# Editing a minibinder against an archaeal DUF655 protein

The target was a DUF655 domain-containing protein from Archaea: MYADTPSDSGDGPSSVFSGETHLRILDISERRPVGHEVHALTEPSLYLVRARVLDKEGITSGSRLTTEENKVGPLSMLRYRDLSSNSEDIILDELIGAIKDNSEIHLGFYNRANNISLKVHAFQLLPGIGKSKAQKMVQSRGMVGWMDFSEVDEACEINSVKLLAERYLIEIEDPLNNRSILDHLIRSSN

The starting design was a 65-residue helical minibinder: GDPEYDALYAELMADKKFREAARARAAEIIMETGDVGNSVQIQKQVFREMVAAELRRRQAERSQR

A model of the two together, with the target as the first chain:
């Protein structure tokens, strides 16, 4: 009897990763009863994922793979609370690297960020950036914008890549936040 | 790419006066055309053109020595 209600909206989410070109490996560990599993960030969209390892040669924490290398099986979403402690130790550094290696899309936050409510600008989501600083940043950006992160840093006196990585980590830790830069600006381009 | 262009591009991207000149020229274009939606692309194009012009200027100076 097949009485399973096939209401499923599915859980075939491999299509959500179709725009991803790279994996940054956070950790590789043994998987019972045999084999290995990785925890990784996808690029450019920074999904936190896990996958079965098909070919472990050259895979270590900090490795950067293309999705075309066939070293891992299908990707699936991974919650922050399910990360290994090795992954937790390096994720901020790997976010920084991923931002630098995908700079056009992530710089887009600084160039296109707008108010998220009447009183709050999206720059205020960055650690340590209050209303007055955000307003000065918007004024400095002007109508022309910035061509790279070093220009943002010089104009705004911040570490733009580090602040953005720190904000992304907050969002990865709490993915139900509807003020998410990742969900509204980075991942929505898919 | 052209390695000489790429090296000059990196040099001039670090040069605040050069960047300010490119920003000023991009702002003029944006004001003249009204094309605010493409402002970063306009600045990038202006910057690339100014780097190319500077490369040609330096090459011409070397040829005159």
């Amino acid at each position: 009897m097949y009485a399973d209600t096939p209401s499923d909206s599915g859980d075939g989410p491999s299509s959500v990763f179709s725009g991803e070109t790279h994996l940054r490996i956070l950790d590789i560990s043994e998987r019972r009863p045999v084999g290995h599993e990785v925890h990784a960030l996808t690029e450019p969209s920074l999904y936190l994922v896990r996958a079965r390892v098909l070919d472990k040669e050259g895979i270590t924490s900090g490795s950067r793979l293309t999705t075309e290398e066939n070293k891992v099986g299908p990707l699936s979403m991974l919650r922050y609370r399910d990360l290994s402690s090795n992954s937790e130790d390096i994720i901020l550094d790997e976010l920084i690297g991923a931002i630098k290696d995908n700079s056009e899309i992530h710089l887009g936050f600084y160039n296109r960020a707008n108010n998220i409510s009447l009183k709050v600008h999206a720059f205020q989501l960055l650690p340590g950036i209050g209303k007055s600083k955000a307003q000065k940043m918007v004024q400095s950006r002007g109508m022309v914008g910035w061509m790279d992160f070093s220009e943002v840093d010089e104009a705004c006196e911040i570490n733009s890549v580090k602040l953005l990585a720190e904000r992304y980590l907050i969002e990865i830790e709490d993915p139900l936040n509807n003020r998410s830069i990742l969900d509204h600006l980075i991942r929505s381009s898919n | 790419g052209d390695p000489e262009y790429d090296a000059l591009y990196a040099e001039l991207m670090a040069d605040k006066k050069f960047r300010e000149a490119a920003r000023a020229r991009a702002a003029e274009i944006i004001m003249e055309t009204g094309d605010v939606g493409n402002s970063v692309q306009i600045q990038k194009q202006v910057f690339r053109e100014m780097v190319a012009a500077e490369l040609r200027r330096r090459q011409a100076e070397r040829s005159q020595r």

The site centered on a target loop running from Gly142 to Asp148, which offered both exposed backbone and the hydrophobic side chains of Met143, Val144 and Met147. Neighboring target helices added Asn111 and the acidic Glu104, Glu151 and Glu154.

At the start, the binder's Ile30 and Met31 lay against the Met143 end of this loop, while its Met13, Lys44 and Phe47 gathered around Met147. Its Arg23, Ser39 and Gln43 hydrogen-bonded to the loop's backbone, and its Lys16, Arg19 and Arg23 formed salt bridges with the Glu151 and Glu154 patch. All structures and changes in binding described here were computed, not measured.

1. R19K, S39F and Q43W in the binder, compared with the starting design, produced far looser predicted binding. Ser39 and Gln43 had hydrogen-bonded to the target loop's backbone, and Arg19 had paired with the target's Glu151 and Glu154. The variant could not be placed reliably, so its contacts were unknown. Large rings may have crowded the loop, but no single edit could be blamed. The starting design stayed.

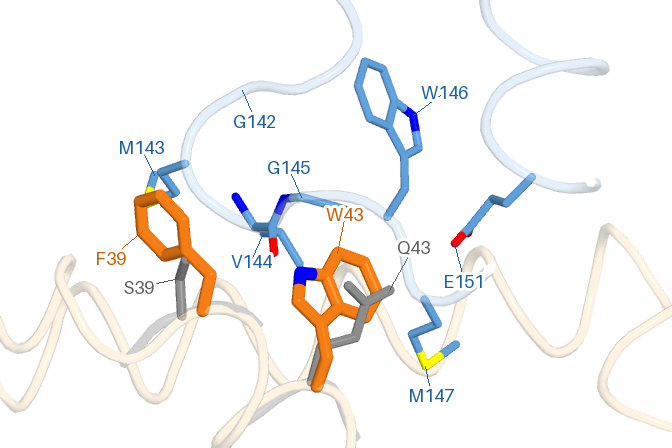
Binder edits Q43W and S39F, laid onto the earlier pose, with old side chains in gray, new ones in orange, and target residues including Met143, Val144 and Met147 in blue. Only one of the repeated predictions is pictured each time, with dashes for its possible hydrogen bonds; the discussion ignores those that don't recur across predictions.

2. For R19K, M31A and S39V, the computed verdict was strongly unfavorable, and the edits were dropped. Again no trustworthy arrangement emerged. Alanine may have been too short to replace Met31 against the target's Met143, and branched valine may have fitted poorly beside the loop. R19K was common to both steps but was not tested alone.

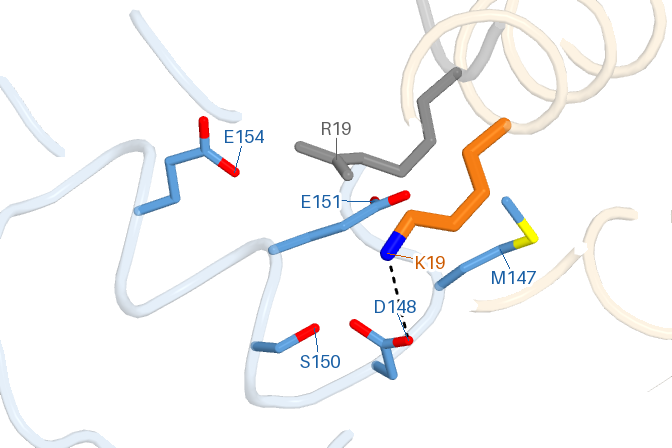
Binder edit R19K, near the target's Glu151 and Glu154.

3. With M13R, S39G and K44R, affinity for the target was expected to increase greatly. Arg13 kept methionine's contact with the target's Met147 and added salt bridges to Asp148 and Glu151. Arg44 also stayed against Met147 and gained a hydrogen bond to its backbone. Gly39 gave up serine's bond to Met143, but the binder's Val40 gained a backbone-to-backbone hydrogen bond with Val144, and its Arg23 reached the backbone of Ser140. Better charge matching and a closer approach to the loop may both have helped. This became the best design so far.

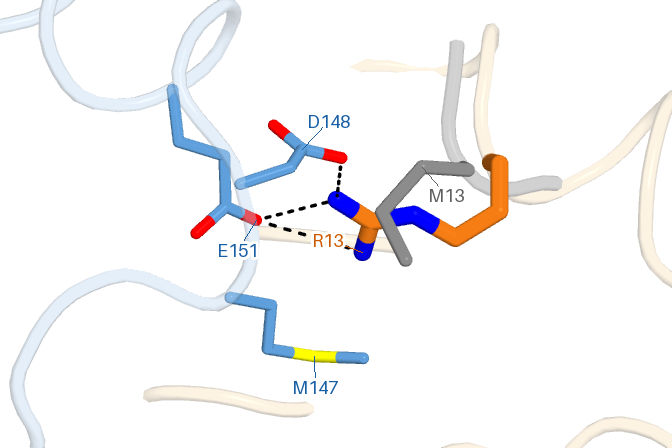
Binder edit M13R, with the target's Met147, Asp148 and Glu151.

4. Once R13K, I30Y and R44W were introduced, the modelled interaction weakened. Lys13 and Tyr30 kept the same partners as their predecessors. Trp44 still rested on the target's Met147 but lacked arginine's hydrogen bond to the backbone there. That loss was a plausible cause, though the other edits could have contributed. None was kept.

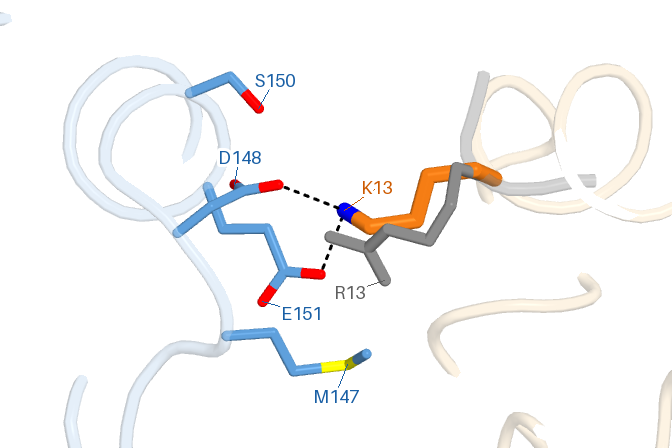
Binder edit R13K, beside the target's Met147, Asp148 and Glu151.

5. Q43Y, compared with the best design so far, produced tighter predicted binding. Glutamine had touched the target's Met147 and hydrogen-bonded to the backbone of Val144 and Gly145. Tyrosine instead nestled among Val144, Trp146, Met147 and Glu151, with a hydrogen bond to Glu151. That glutamate also lost its salt bridge to the binder's Arg19 and gained one to Arg23. A broad ring with a polar tip apparently suited this meeting of hydrophobic and acidic surfaces, and the edit was carried forward.

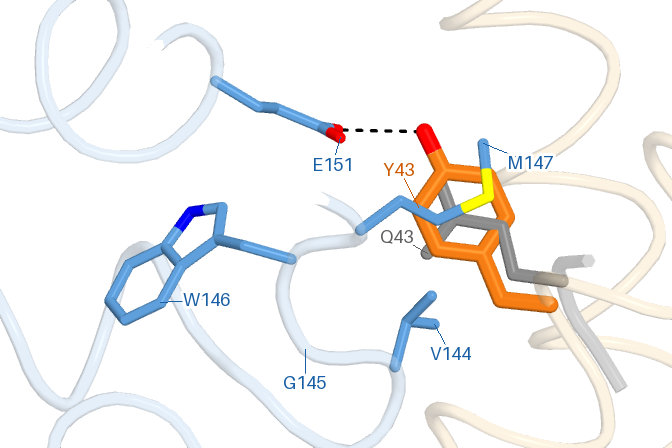
Binder edit Q43Y, among the target's Val144, Trp146, Met147 and Glu151.

6. For L8A, R19Y and A27L, the predicted verdict was favorable. Tyr19 traded a salt bridge with the target's Glu154 for a hydrogen bond and leaned against Glu151. Leu27 reached Met143 and Val144, where alanine had only grazed Val144. Position 8 made no lasting target contact in either form. Fuller packing at positions 19 and 27 seemed the likeliest explanation, and all three edits joined the best design so far.

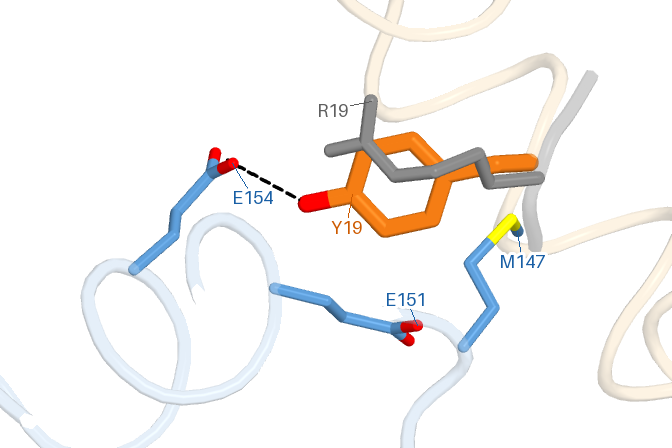
Binder edit R19Y, with the target's Met147, Glu151 and Glu154.

7. With F47V, affinity was expected to decrease. Valine still touched the target's Met147, but contacts shifted elsewhere: the binder's Tyr19 came off Glu151, and its Leu27 and Met31 came off Met143, which met Val36 instead. The larger ring may have helped seat the binder's helices against the site. Phe47 stayed.

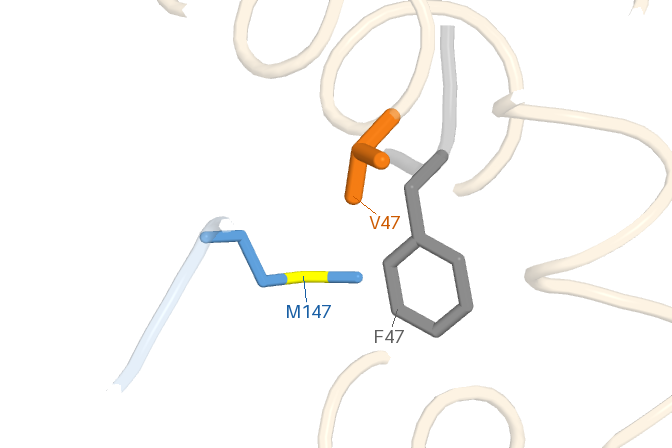
Binder edit F47V, next to the target's Met147.

8. Once R13K was introduced alone, the predicted interaction weakened. Lysine kept the salt bridge to the target's Asp148 but lay against that residue instead of Met147. The target's Met143 again lost the binder's Leu27 and gained Val36. Charge alone seemed insufficient, perhaps because arginine's longer reach and flat tip fitted better. This also suggested that R13K had contributed to the loss in step 4. Arg13 was retained.

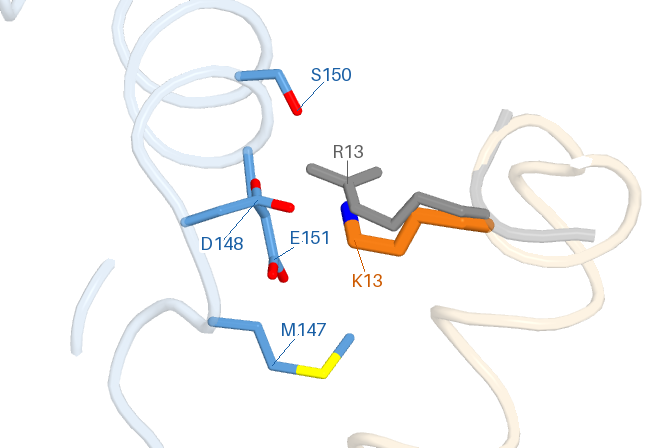
Binder edit R13K, with the target's Met147 and Asp148.

9. For K16F, Y19H and V40W, the computed verdict was strongly unfavorable. Phe16 lost lysine's contact with the target's Glu154, while His19 lost the hydrogen bond there and only brushed Glu151. Trp40 added contacts with Glu104 and Leu107, but the binder's Arg23 lost its bonds to the backbone of Ser140 and Arg141, as did Arg44 with Met147. The lost polar contacts probably outweighed any benefit from the larger ring. The edits were discarded.

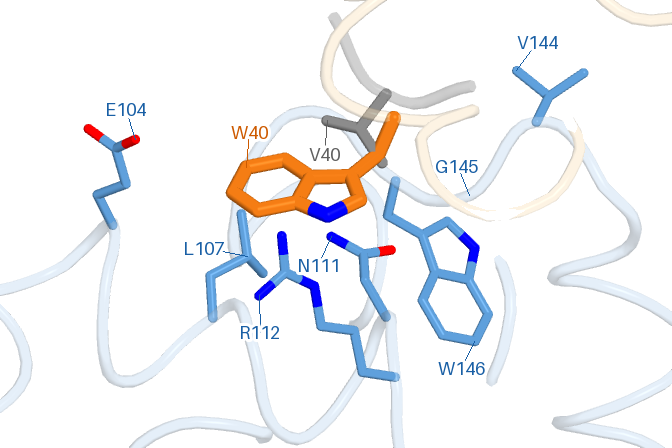
Binder edit V40W, near the target's Glu104, Leu107 and Asn111.

10. K16H, Y19I and R23S produced far looser predicted binding than the best design so far and were not kept. There was no dependable structure to inspect. Serine was presumably too short to replace Arg23, which had linked the target's Glu151 with the backbone of Ser140, Arg141 and Gly145. Isoleucine's side chain also could not supply Tyr19's hydrogen bond to Glu154.

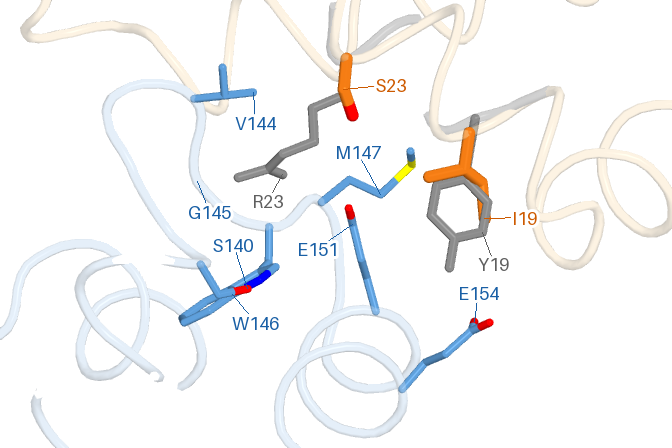
Binder edits R23S and Y19I, laid onto the earlier pose near the target's Ser140, Gly145, Glu151 and Glu154.

11. With R23K, L27V and G39K, affinity was expected to fall sharply. Lys23 still met the target's Val144 and Glu151 but made none of arginine's backbone hydrogen bonds. Val27 scarcely reached the loop, and Lys39, like glycine, only skimmed it. The binder's Ile30 lost its contact with Val144, Val40 lost its backbone bond, and Glu20 came close to the like-charged Glu151. The damage appeared to be spread along the loop, and the edits were rejected.

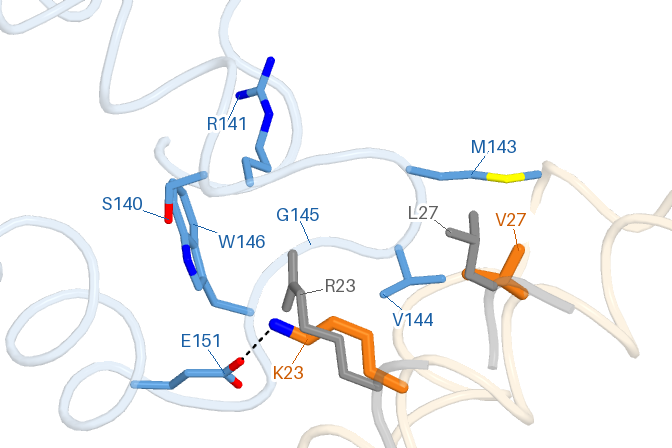
Binder edits R23K and L27V, with the target's Ser140, Arg141, Met143, Val144 and Glu151.

12. Once R13K, R23A and Y43F were introduced, the modelled interaction weakened greatly, leaving the binder's placement uncertain. Alanine removed the group through which Arg23 had bonded to the target, and phenylalanine lacked the hydroxyl that Tyr43 had offered the target's Glu151. Both may have compounded the cost already seen for R13K. The best design so far stood.

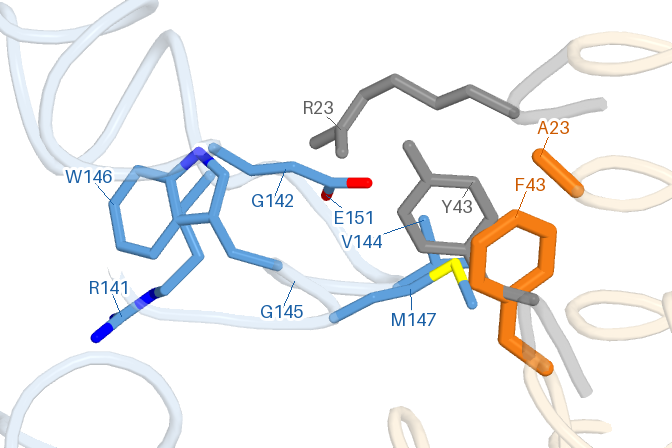
Binder edits Y43F and R23A, laid onto the earlier pose beside the target's Val144, Gly145, Trp146 and Glu151.

13. L27A, which undid one edit from step 6, produced looser predicted binding. Alanine touched the target's Met143 but no longer Val144, which the binder's Ala26 now met. Val40 lost its backbone bond to Val144, and Tyr19 switched its hydrogen bond from Glu154 to Glu151. This single edit supported the idea that leucine's bulk steadied the binder against the loop, and Leu27 stayed.

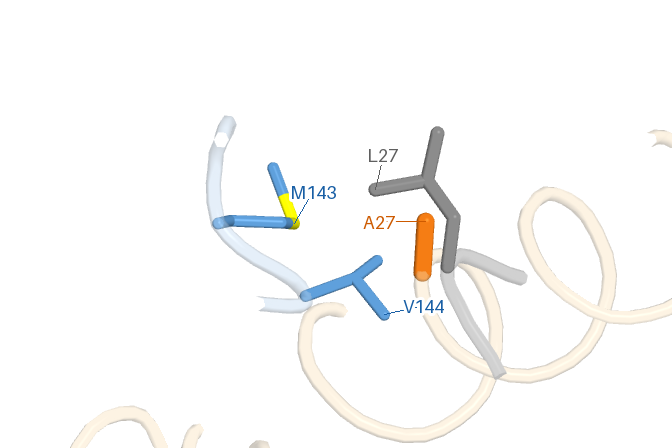
Binder edit L27A, facing the target's Met143 and Val144.

14. For D2E, M31E and Q41A, the predicted verdict was roughly neutral. Positions 2 and 41 had no persistent target contact before or after. Glu31 largely gave up methionine's contact with the target's Met143, and Tyr19 lost its bond to Glu154. The binder may have compensated through Val36, which met Met143, and Arg13, which paired with Glu151. The edits were not carried forward.

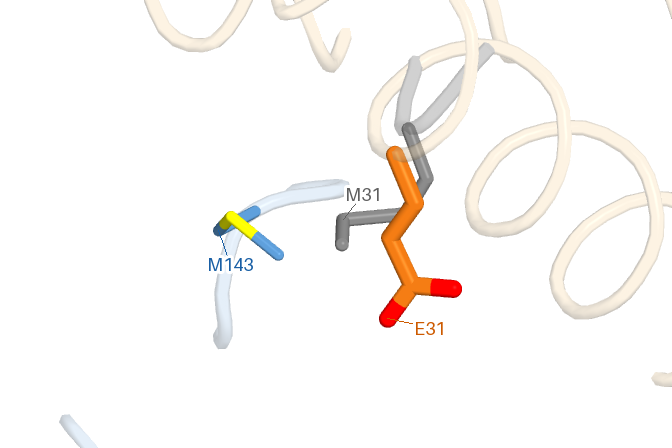
Binder edit M31E, beside the target's Met143.

15. With R23H, M31V and V40D, affinity was expected to drop steeply, and no reliable complex emerged. Histidine probably lacked the reach and charge to replace Arg23. Aspartate put a negative charge where Val40 had lain against the target's Asn111 and Gly145, a spot where shedding water may have been costly. The effects could not be separated, and none of the edits was kept.

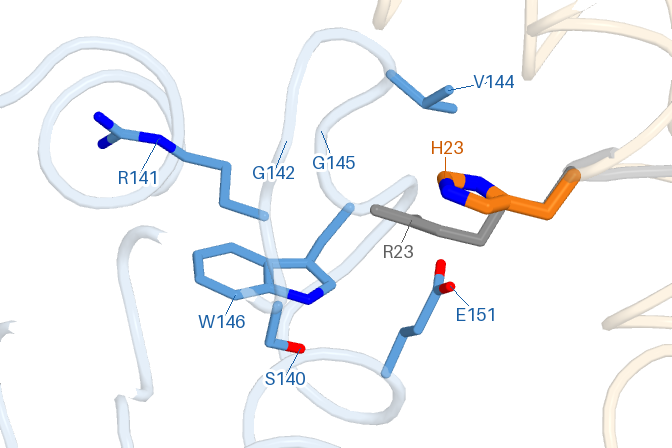
Binder edit R23H, laid onto the earlier pose near the target's Ser140, Arg141, Gly145 and Glu151.

The best design overall came from step 6 and carried L8A, M13R, R19Y, A27L, S39G, Q43Y and K44R. Its interface was modelled with confidence, and it was predicted to bind far better than the start.

Its sequence was: GDPEYDAAYAELRADKKFYEAARARALEIIMETGDVGNGVQIYRQVFREMVAAELRRRQAERSQR

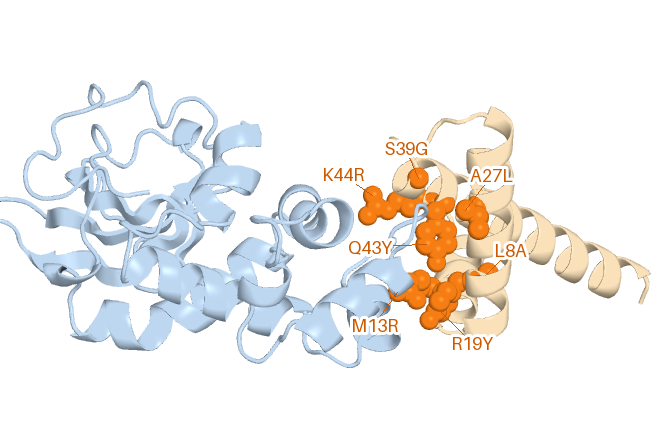
The whole final complex, with the target in pale blue, the binder in pale orange, and side chains that differ from the start as orange spheres.

The predictions favored a binder that covered the target loop's hydrophobic side chains while hydrogen-bonding to its backbone and the acids beside it. Single edits gave the clearest support to four binder residues: Arg13 by the target's Asp148, Leu27 over Met143 and Val144, Tyr43 between the loop and Glu151, and Phe47 against Met147. Combined edits pointed, less directly, to arginines at 23 and 44 for backbone hydrogen bonds, tyrosine at 19 by the glutamates, and compact Gly39 and Val40 close to the loop.

The predictions argued against shrinking positions 27 or 47 and against treating lysine as a substitute for arginine. Every variant that replaced Arg23 or Val40, or put something larger than serine at 39, was predicted to bind far worse, although each also carried other edits.